The target is a HEPN domain-containing protein from Vibrionaceae, possibly a single domain of it: MTRSEIMKTAWNIAKEAAAKTGYKAKEFFSESLKMAWTMAKQEVKTIKERLVELGGKEYTAHNCNRVYLTLDQFNEITNLGYNLNEYRNKFYADLDDNRIYRKISKNGKSKIYHEFDLASWA

The starting binder is a nanobody of 120 residues: QVQLVESGGGMVQPGGSLRLSCAASGFTIYNYIMSWVRRAPGKGPEWVSTISSHGGNTDYADSVKGRFTISRDNAKNTLYLQMNSLKPEDTALYYCAKTDRSDGLLRLYWGQGTQVTVSS

Modelled complex:
Amino acid sequence: MTRSEIMKTAWNIAKEAAAKTGYKAKEFFSESLKMAWTMAKQEVKTIKERLVELGGKEYTAHNCNRVYLTLDQFNEITNLGYNLNEYRNKFYADLDDNRIYRKISKNGKSKIYHEFDLASWA
Amino acid sequence: QVQLVESGGGMVQPGGSLRLSCAASGFTIYNYIMSWVRRAPGKGPEWVSTISSHGGNTDYADSVKGRFTISRDNAKNTLYLQMNSLKPEDTALYYCAKTDRSDGLLRLYWGQGTQVTVSS
């Protein structure tokens, strides 16, 4: 995390503490900043790093920032339990909008379904 | 809707033990970085412990290391904090937190907390 991201995190923590106590966020900022620094030092992987660690395949080309997933990887992330033909169904995470899509190709055309928001993935 | 409900707090003598629980709904805790955070009377928030997503890596504040153990039960979608050798300094409102980094910031979503009081 950048120092700017740590500062924003500290203010978010302080505001949450303020909301729960009725005191002002500034009264919690020093301790909230210490907490933000401590949590920033923990091993926290980016969504891309976690997808690749799971076995996802990066695809980066012009205007495309994706990680392709097998059906098993998709089901591990989403818990949707799909049983689909992988030849016709392709799964990918789009890192520009943090969503998982399913793409079905037929007769030179494709349909794309939004299946999962990566914000819901731990 | 994401919901976190802490329980298991109470009054205990120094040297005693408590086990806190956090029942989660609206998401699967195994897929998230989960943390315990506490706030002592008149103080701001303090990080206590974290358990990593998809694995078993744990980390603890120095003040609780060796005394507290974070764990989870994926089947019950429940996070735990086992607290042993409790000290008066551990007196606080304890919160369960879901950590989210989808936008590049470290965002915490907190429960309402459960009170732990350690006194003679």
């Amino acid at each position: 995390m950048t120092r700017s991201e740590i500062m924003k995190t500290a203010w978010n923590i302080a505001k949450e503490a303020a909301a729960k106590t009725g005191y002002k966020a500034k009264e919690f900022f020093s301790e909230s900043l210490k907490m933000a620094w401590t949590m920033a030092k923990q091993e926290v992987k980016t969504i891309k790093e976690r997808l690749v660690e799971l076995g996802g395949k990066e695809y980066t080309a012009h205007n495309c920032n994706r990680v392709y997933l097998t059906l098993d990887q998709f089901n591990e992330i989403t818990n949707l339990g799909y049983n689909l033909n992988e030849y016709r169904n392709k799964f990918y995470a789009d890192l520009d909008d943090n969503r998982i899509y399913r793409k079905i190709s037929k007769n030179g055309k494709s349909k794309i379904y939004h299946e999962f928001d990566l914000a819901s993935w731990a | 809707q994401v919901q976190l409900v802490e329980s298991g707090g109470g009054m205990v003598q120094p040297g005693g033990s408590l086990r806190l629980s956090c029942a989660a709904s609206g998401f699967t805790i195994y897929n998230y970085i989960m943390s315990w955070v506490r706030r002592a009377p008149g103080k701001g928030p303090e990080w206590v412990s974290t358990i990593s997503s998809h694995g078993g890596n744990t980390d603890y504040a120095d003040s609780v290391k060796g005394r507290f153990t974070i764990s989870r039960d994926n089947a019950k979608n429940t996070l735990y904090l086992q607290m042993n050798s409790l000290k008066p300094e551990d007196t606080a409102l304890y919160y369960c937190a879901k950590t989210d980094r989808s936008d590049g910031l470290l965002r915490l979503y907190w429960g309402q907390g459960t009170q732990v009081t350690v006194s003679s």

The site is largely helical. The binder's framework covers a hydrophobic patch, with Val37, Pro45 and Trp47 gathered around target Met35, while Tyr95 and Trp110 lie against target Lys20. Among the binding loops, CDR1 touches target Val44, CDR2 reaches target Gln42, Arg50 and Trp121, and CDR3 leucines meet target Met39 and the first helix. Numbering is sequential along each chain and follows no antibody scheme. All structures and outcomes here are computed predictions, untested by experiment.

## Mutant 1: His54→Arg

In CDR2, His54 hydrogen-bonds to target Arg50 and rests against target Trp121. Built from the starting design, the His54→Arg mutant is predicted to bind neither more strongly nor more weakly. Arginine touches target Ser120 and Trp121 and bonds to the Ser120 backbone, while the binder's Leu108 backbone gains a bond to target Asn12. The exchange seems roughly even, and histidine stays.

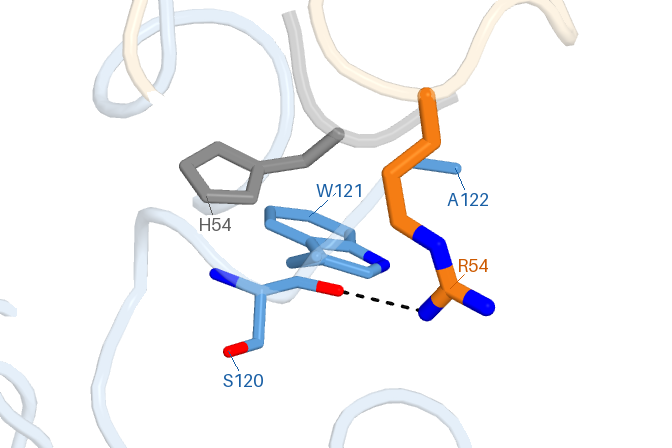
His54→Arg beside target Ser120, Trp121 and Ala122, with the old binder laid onto the new pose, the old side chain gray, the new one orange and target residues blue. Only one of the repeated predictions is pictured each time, with dashes for its possible hydrogen bonds; a bond that most other predictions lack is treated as absent in the text.

## Mutant 2: Tyr32→Gln

Tyr32, in CDR1, has no lasting contact with the target. In predicted binding, Tyr32→Gln is a step backward. The mutant cannot be placed reliably on the target. Direct contacts do not explain the loss, though the ring may support the loop's shape.

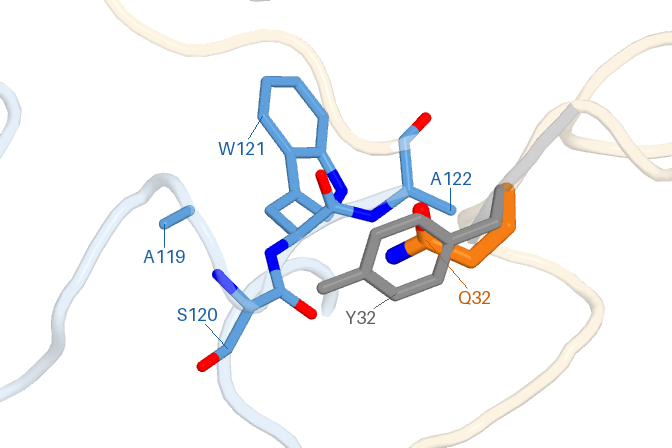
Tyr32→Gln laid onto the earlier pose, near target Ala119 to Ala122.

## Mutant 3: Ile33→Tyr

The next CDR1 residue, Ile33, lies against target Val44. The Ile33→Tyr mutant is predicted to be a stronger binder than the starting design. Tyrosine keeps the contact, binder Leu106 joins it on Val44, and the binder's Leu108 backbone bonds to target Asn12. That bond brought no net gain in mutant 1, so fuller packing around Val44 is the likelier cause. Tyr33 is carried forward.

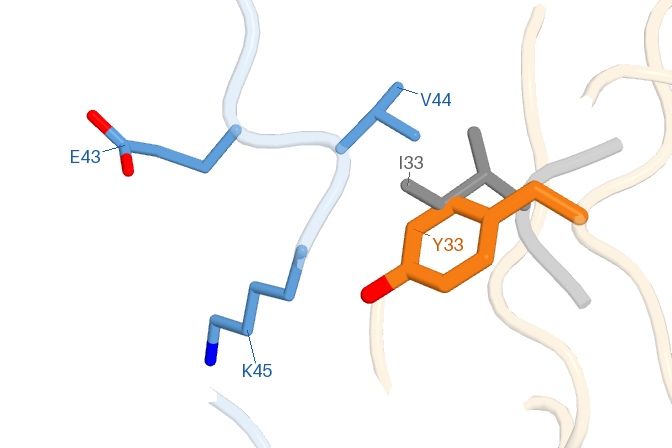
Ile33→Tyr beside target Glu43, Val44 and Lys45.

## Mutant 4: Asn31→Pro + Gly104→Asp + Tyr109→Asn

Asn31 in CDR1 bonds to the target backbone at Ala119 and Trp121. In CDR3, Gly104 grazes target Met1 and Glu5, and Tyr109 grazes target Glu16. Were the binder to take on all three mutations, the expected result would be a large loss of binding. No dependable complex emerges. Proline cannot donate hydrogen bonds and aspartate might repel Glu5, but the effects cannot be separated.

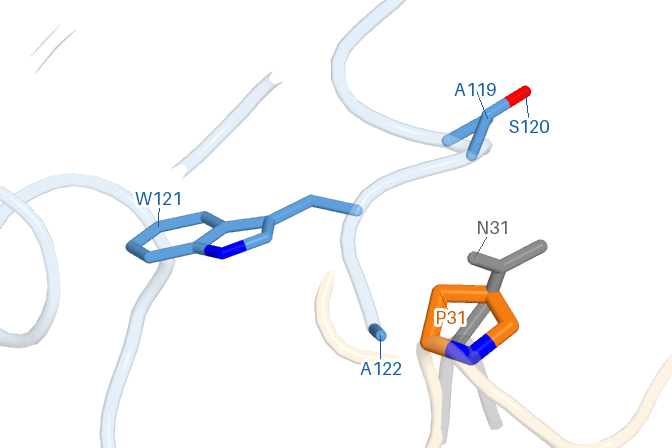
Asn31→Pro laid onto the earlier pose, near target Ala119 to Ala122.

## Mutant 5: Asp103→Tyr + Gly104→Leu + Leu108→Tyr

Within CDR3, Asp103 makes no steady contact, Gly104 skims the target, and Leu108 touches target Met39 while its backbone bonds to target Asn12. Built from the best design so far, this mutant is predicted to be much the weaker binder. Its placement is uncertain. Three larger side chains may crowd the loop, though none can be singled out.

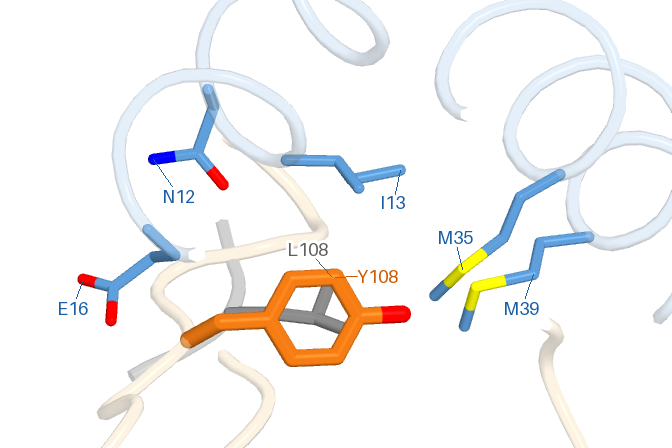
Leu108→Tyr laid onto the earlier pose, among target Asn12, Ile13, Met35 and Met39.

## Mutant 6: Asn31→Gln

Besides bonding to the target backbone, binder Asn31 touches target Ala119 and Ser120. In computed binding, Asn31→Gln is neither a gain nor a loss. The longer amide rests on target Asn98 instead, suggesting that those bonds are replaceable in this design. Asparagine stays.

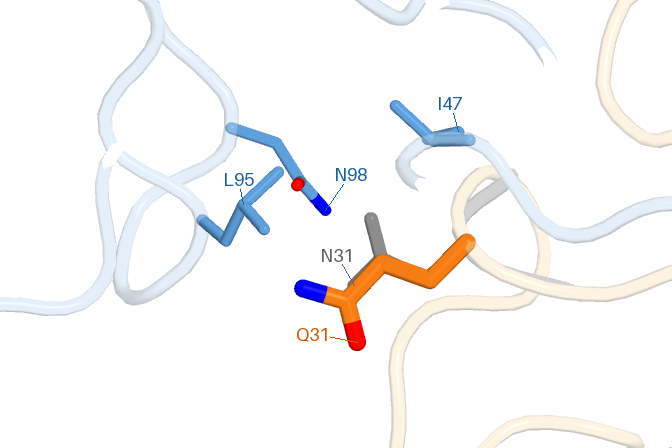
Asn31→Gln near target Ile47, Leu95 and Asn98, with the old binder laid onto the new pose.

## Mutant 7: Asn57→Asp + Arg101→Met + Arg107→Ser

Arg101 in CDR3 forms a salt bridge with target Glu49, touches target Val44 and Thr46, and bonds to the Val44 backbone. Binder Arg107 brushes target Asn12, and Asn57 in CDR2 has no regular partner. This mutant is modelled as a far weaker binder than the best design so far. It finds no convincing pose. Losing the salt bridge may contribute, as may the overall shift toward negative charge.

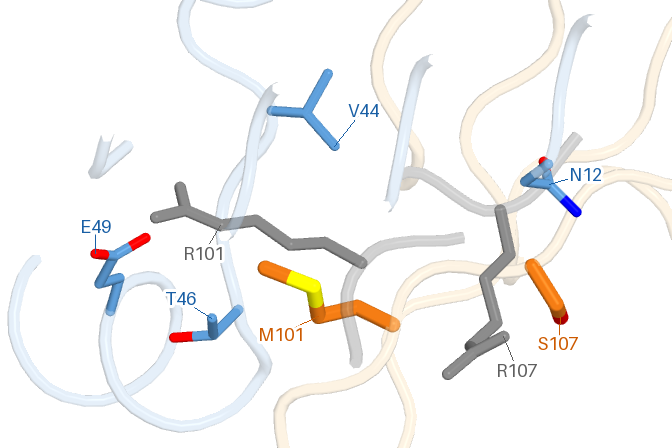
Arg101→Met + Arg107→Ser laid onto the earlier pose, with target Asn12, Val44, Thr46 and Glu49.

## Mutant 8: Leu108→Phe

Here Leu108, the CDR3 neighbour of target Met39 and Asn12, changes alone. Were the binder to take on Leu108→Phe, the predicted result would be a steep loss of binding. No reliable pose remains. Both side chains are hydrophobic, so shape probably matters: a broad, flat ring may not fit where branched leucine does. The same could apply to tyrosine in mutant 5.

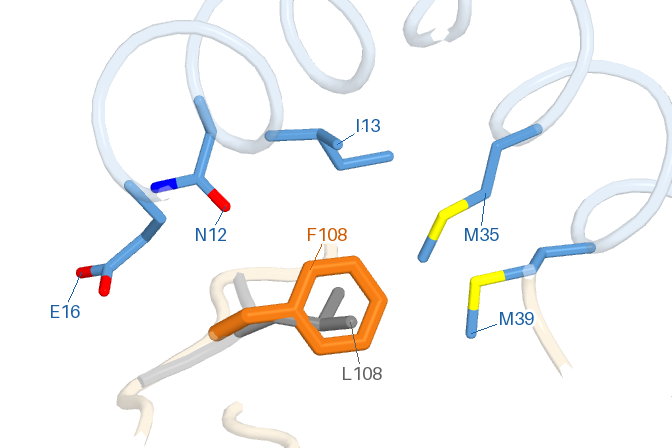
Leu108→Phe laid onto the earlier pose, among target Asn12, Ile13, Met35 and Met39.

## Mutant 9: Tyr30→Phe + Tyr33→Arg + Arg107→Asn

In CDR1, Tyr30 touches target Ala122 and Tyr33 touches target Val44, while Arg107 in CDR3 just reaches target Asn12. Set against the best design so far, the triple mutant is predicted to be by far the weaker binder. Its position on the target is unclear. Charged arginine may suit nonpolar Val44 poorly, but the other mutations could also contribute.

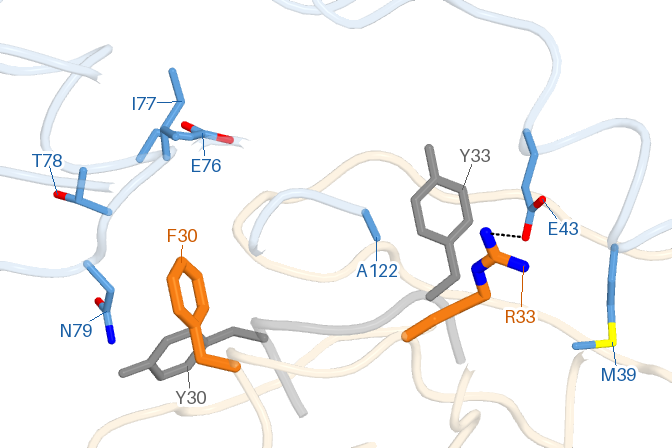
Tyr33→Arg + Tyr30→Phe, with target residues including Met39, Glu43 and Ala122.

## Mutant 10: His54→Gly + Asp100→Ser + Ser102→Phe

His54 in CDR2 now rests on target Ala122, while Asp100 and Ser102 in CDR3 have no steady partners. In predicted binding, this combination is a large improvement over the best design so far.

Phe102 nestles among target Ile47, Asn98, Leu118, Ala119 and Ala122, Ser100 bonds to the Ala122 backbone, and Gly54 makes no lasting contact. Binder Asn31 gains packing and hydrogen bonds with target Arg50, while binder Arg101 loses its packing on target Val44 and its salt bridge with target Glu49. Covering a mostly nonpolar patch with an aromatic ring is a plausible source of the gain, although no mutation is tested alone. All three are carried forward.

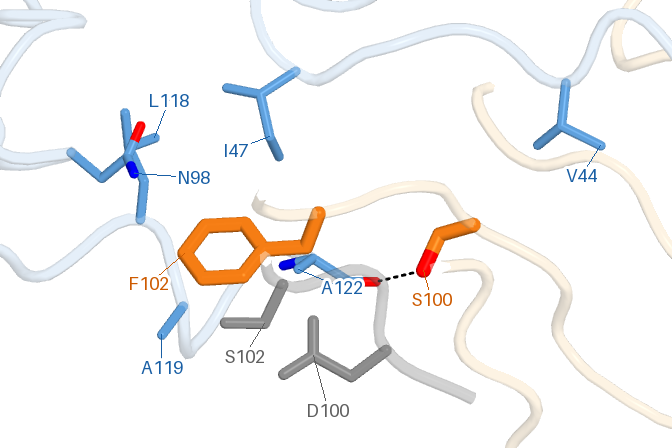
Ser102→Phe + Asp100→Ser among target Val44, Ile47, Asn98, Leu118, Ala119 and Ala122.

## Mutant 11: Gly104→Tyr

Gly104 in CDR3 still only skims target Met1 and Glu5. The Gly104→Tyr mutant is expected to be a much weaker binder than the best design so far. It has no trustworthy pose, like the mutants carrying aspartate or leucine here. The loop may need glycine's small size or backbone freedom.

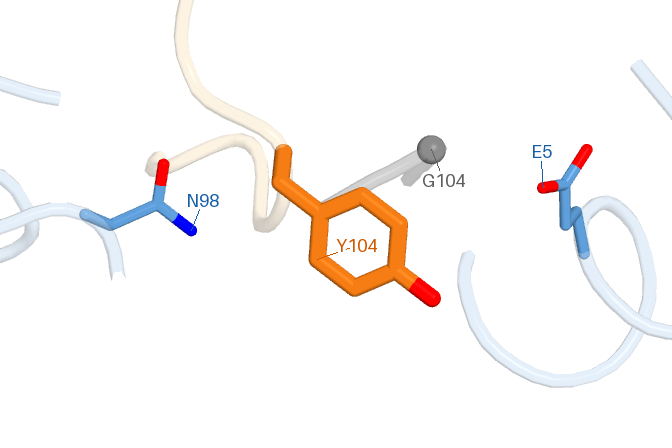
Gly104→Tyr laid onto the earlier pose, with target Glu5 and Asn98.

## Mutant 12: Tyr33→Ile

Tyr33 in CDR1 now lies along target Glu43, Val44 and Lys45 and bonds to the Glu43 backbone. Were the binder to return to isoleucine, the computed result would be a large loss of binding. Isoleucine touches target Gln42 and Val44 but cannot make that bond. Binder Asn31 also loses its bonds to target Arg50 and Glu53, and new contacts elsewhere, including binder Tyr32 with target Ala122, do not compensate. Tyrosine probably helps position the whole loop.

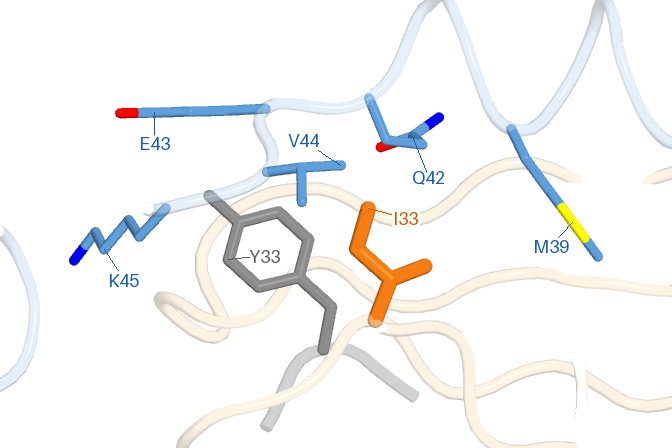
Tyr33→Ile beside target Met39 and Gln42 to Lys45.

## Mutant 13: Lys98→Gly

Lys98, at the base of CDR3, makes only glancing contact with target Ala122. Built from the best design so far, the Lys98→Gly mutant is predicted to bind far more weakly. No clear pose results. So slight a contact hardly explains this, but glycine may loosen the base of the loop.

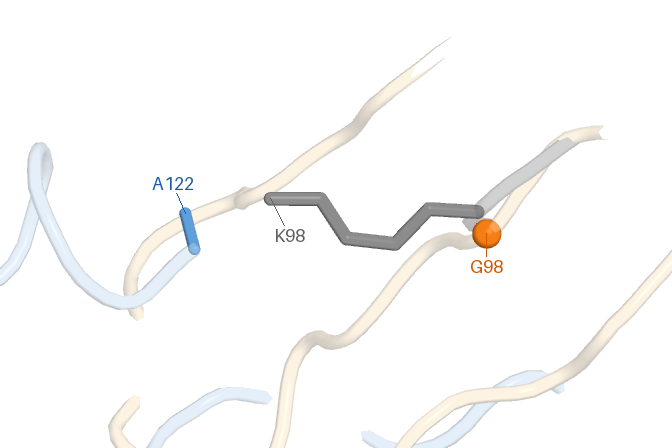
Lys98→Gly laid onto the earlier pose, near target Ala122.

## Mutant 14: Thr50→Asn

Thr50 in CDR2 hydrogen-bonds to target Gln42. In modelled binding, Thr50→Asn is a long step backward. Asparagine keeps the bond, and binder Thr99 and Leu106 gain contacts with target Met39 and Thr9, respectively. However, binder Asn31 loses its side-chain bonds to target Arg50 and Glu53, suggesting that the binder shifts at the expense of CDR1.

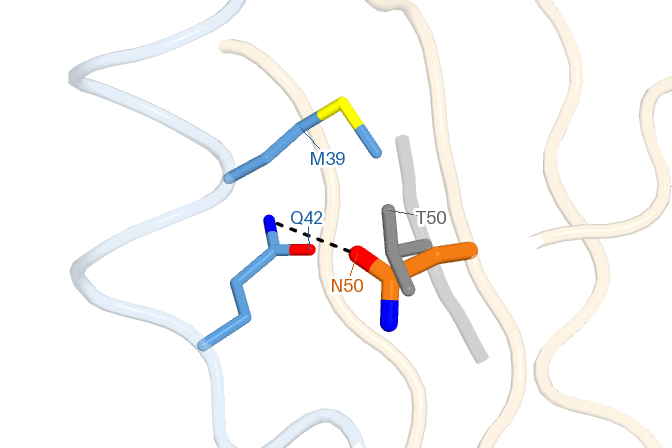
Thr50→Asn beside target Met39 and Gln42.

## Mutant 15: Tyr33→Met + Arg101→Pro + Leu105→Phe

Binder Tyr33 spans target Glu43 to Lys45. In CDR3, Arg101 touches target Thr46, and Leu105 meets target Glu5 and Lys8. This mutant is predicted to be a much weaker binder than the best design so far. It cannot be positioned with confidence. Methionine lacks tyrosine's hydroxyl, proline constrains the backbone and phenylalanine adds bulk, so any of them might be responsible.

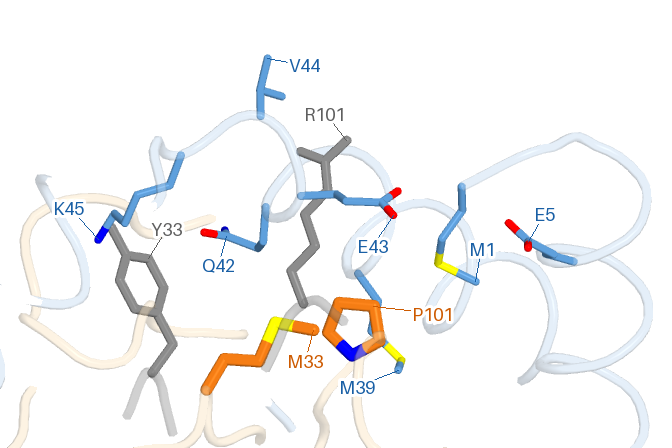
Tyr33→Met + Arg101→Pro, with target residues including Met39 and Gln42 to Lys45.

## Mutant 16: Ser53→Arg

Ser53 in CDR2 hydrogen-bonds to target Glu53. Were the binder to take on Ser53→Arg, the expected result would be a large loss of binding. Arginine lies against target Arg50, bringing two positive charges together, and binder Asn31 loses its hold on that residue. Repulsion and crowding are the likely causes.

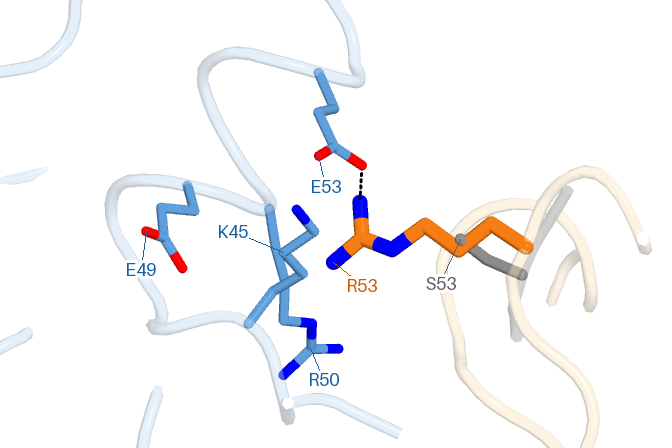
Ser53→Arg among target Lys45, Glu49, Arg50 and Glu53.

## The resulting design

The best design overall is mutant 10, which carries Ile33→Tyr + His54→Gly + Asp100→Ser + Ser102→Phe. Its interface is modelled with confidence, and it is predicted to bind far better than the starting design.

Its sequence is: QVQLVESGGGMVQPGGSLRLSCAASGFTIYNYYMSWVRRAPGKGPEWVSTISSGGGNTDYADSVKGRFTISRDNAKNTLYLQMNSLKPEDTALYYCAKTSRFDGLLRLYWGQGTQVTVSS

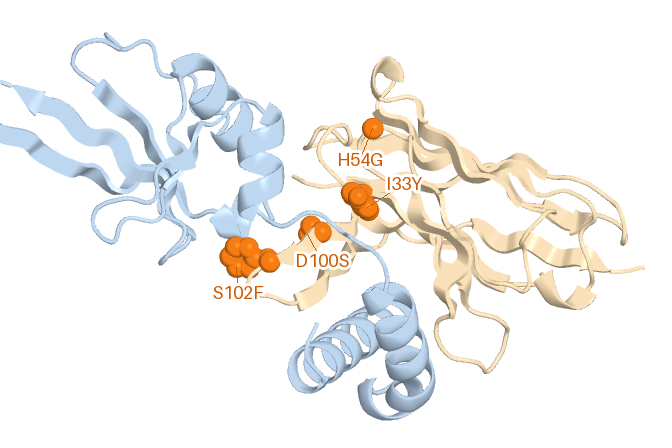
The whole final complex, with the target pale blue, the binder pale orange and the side chains that differ from the start as orange spheres.

The predictions favor a binder that combines hydrophobic packing with well-placed hydrogen bonds. Framework Val37, Pro45, Trp47 and Trp110 cover the target's helices, though none is varied here. In CDR1, they favor tyrosine at 33, offering a ring and a hydroxyl to target Glu43 to Lys45. In CDR3, they favor leucine at 108 against target Met39, and aromatic Phe102 near target Ile47 and Leu118, introduced together with Ser100 and Gly54 of CDR2. Small polar residues complete the interface: binder Thr50 meets target Gln42, binder Ser53 meets target Glu53, and binder Asn31 links target Arg50 and Glu53.

The predictions disfavor an aromatic ring at binder position 108, bulk at 104 and positive charge beside target Arg50. They also caution against replacing binder Tyr32 or Lys98 merely because a model shows little contact, since such residues may hold the loops in shape.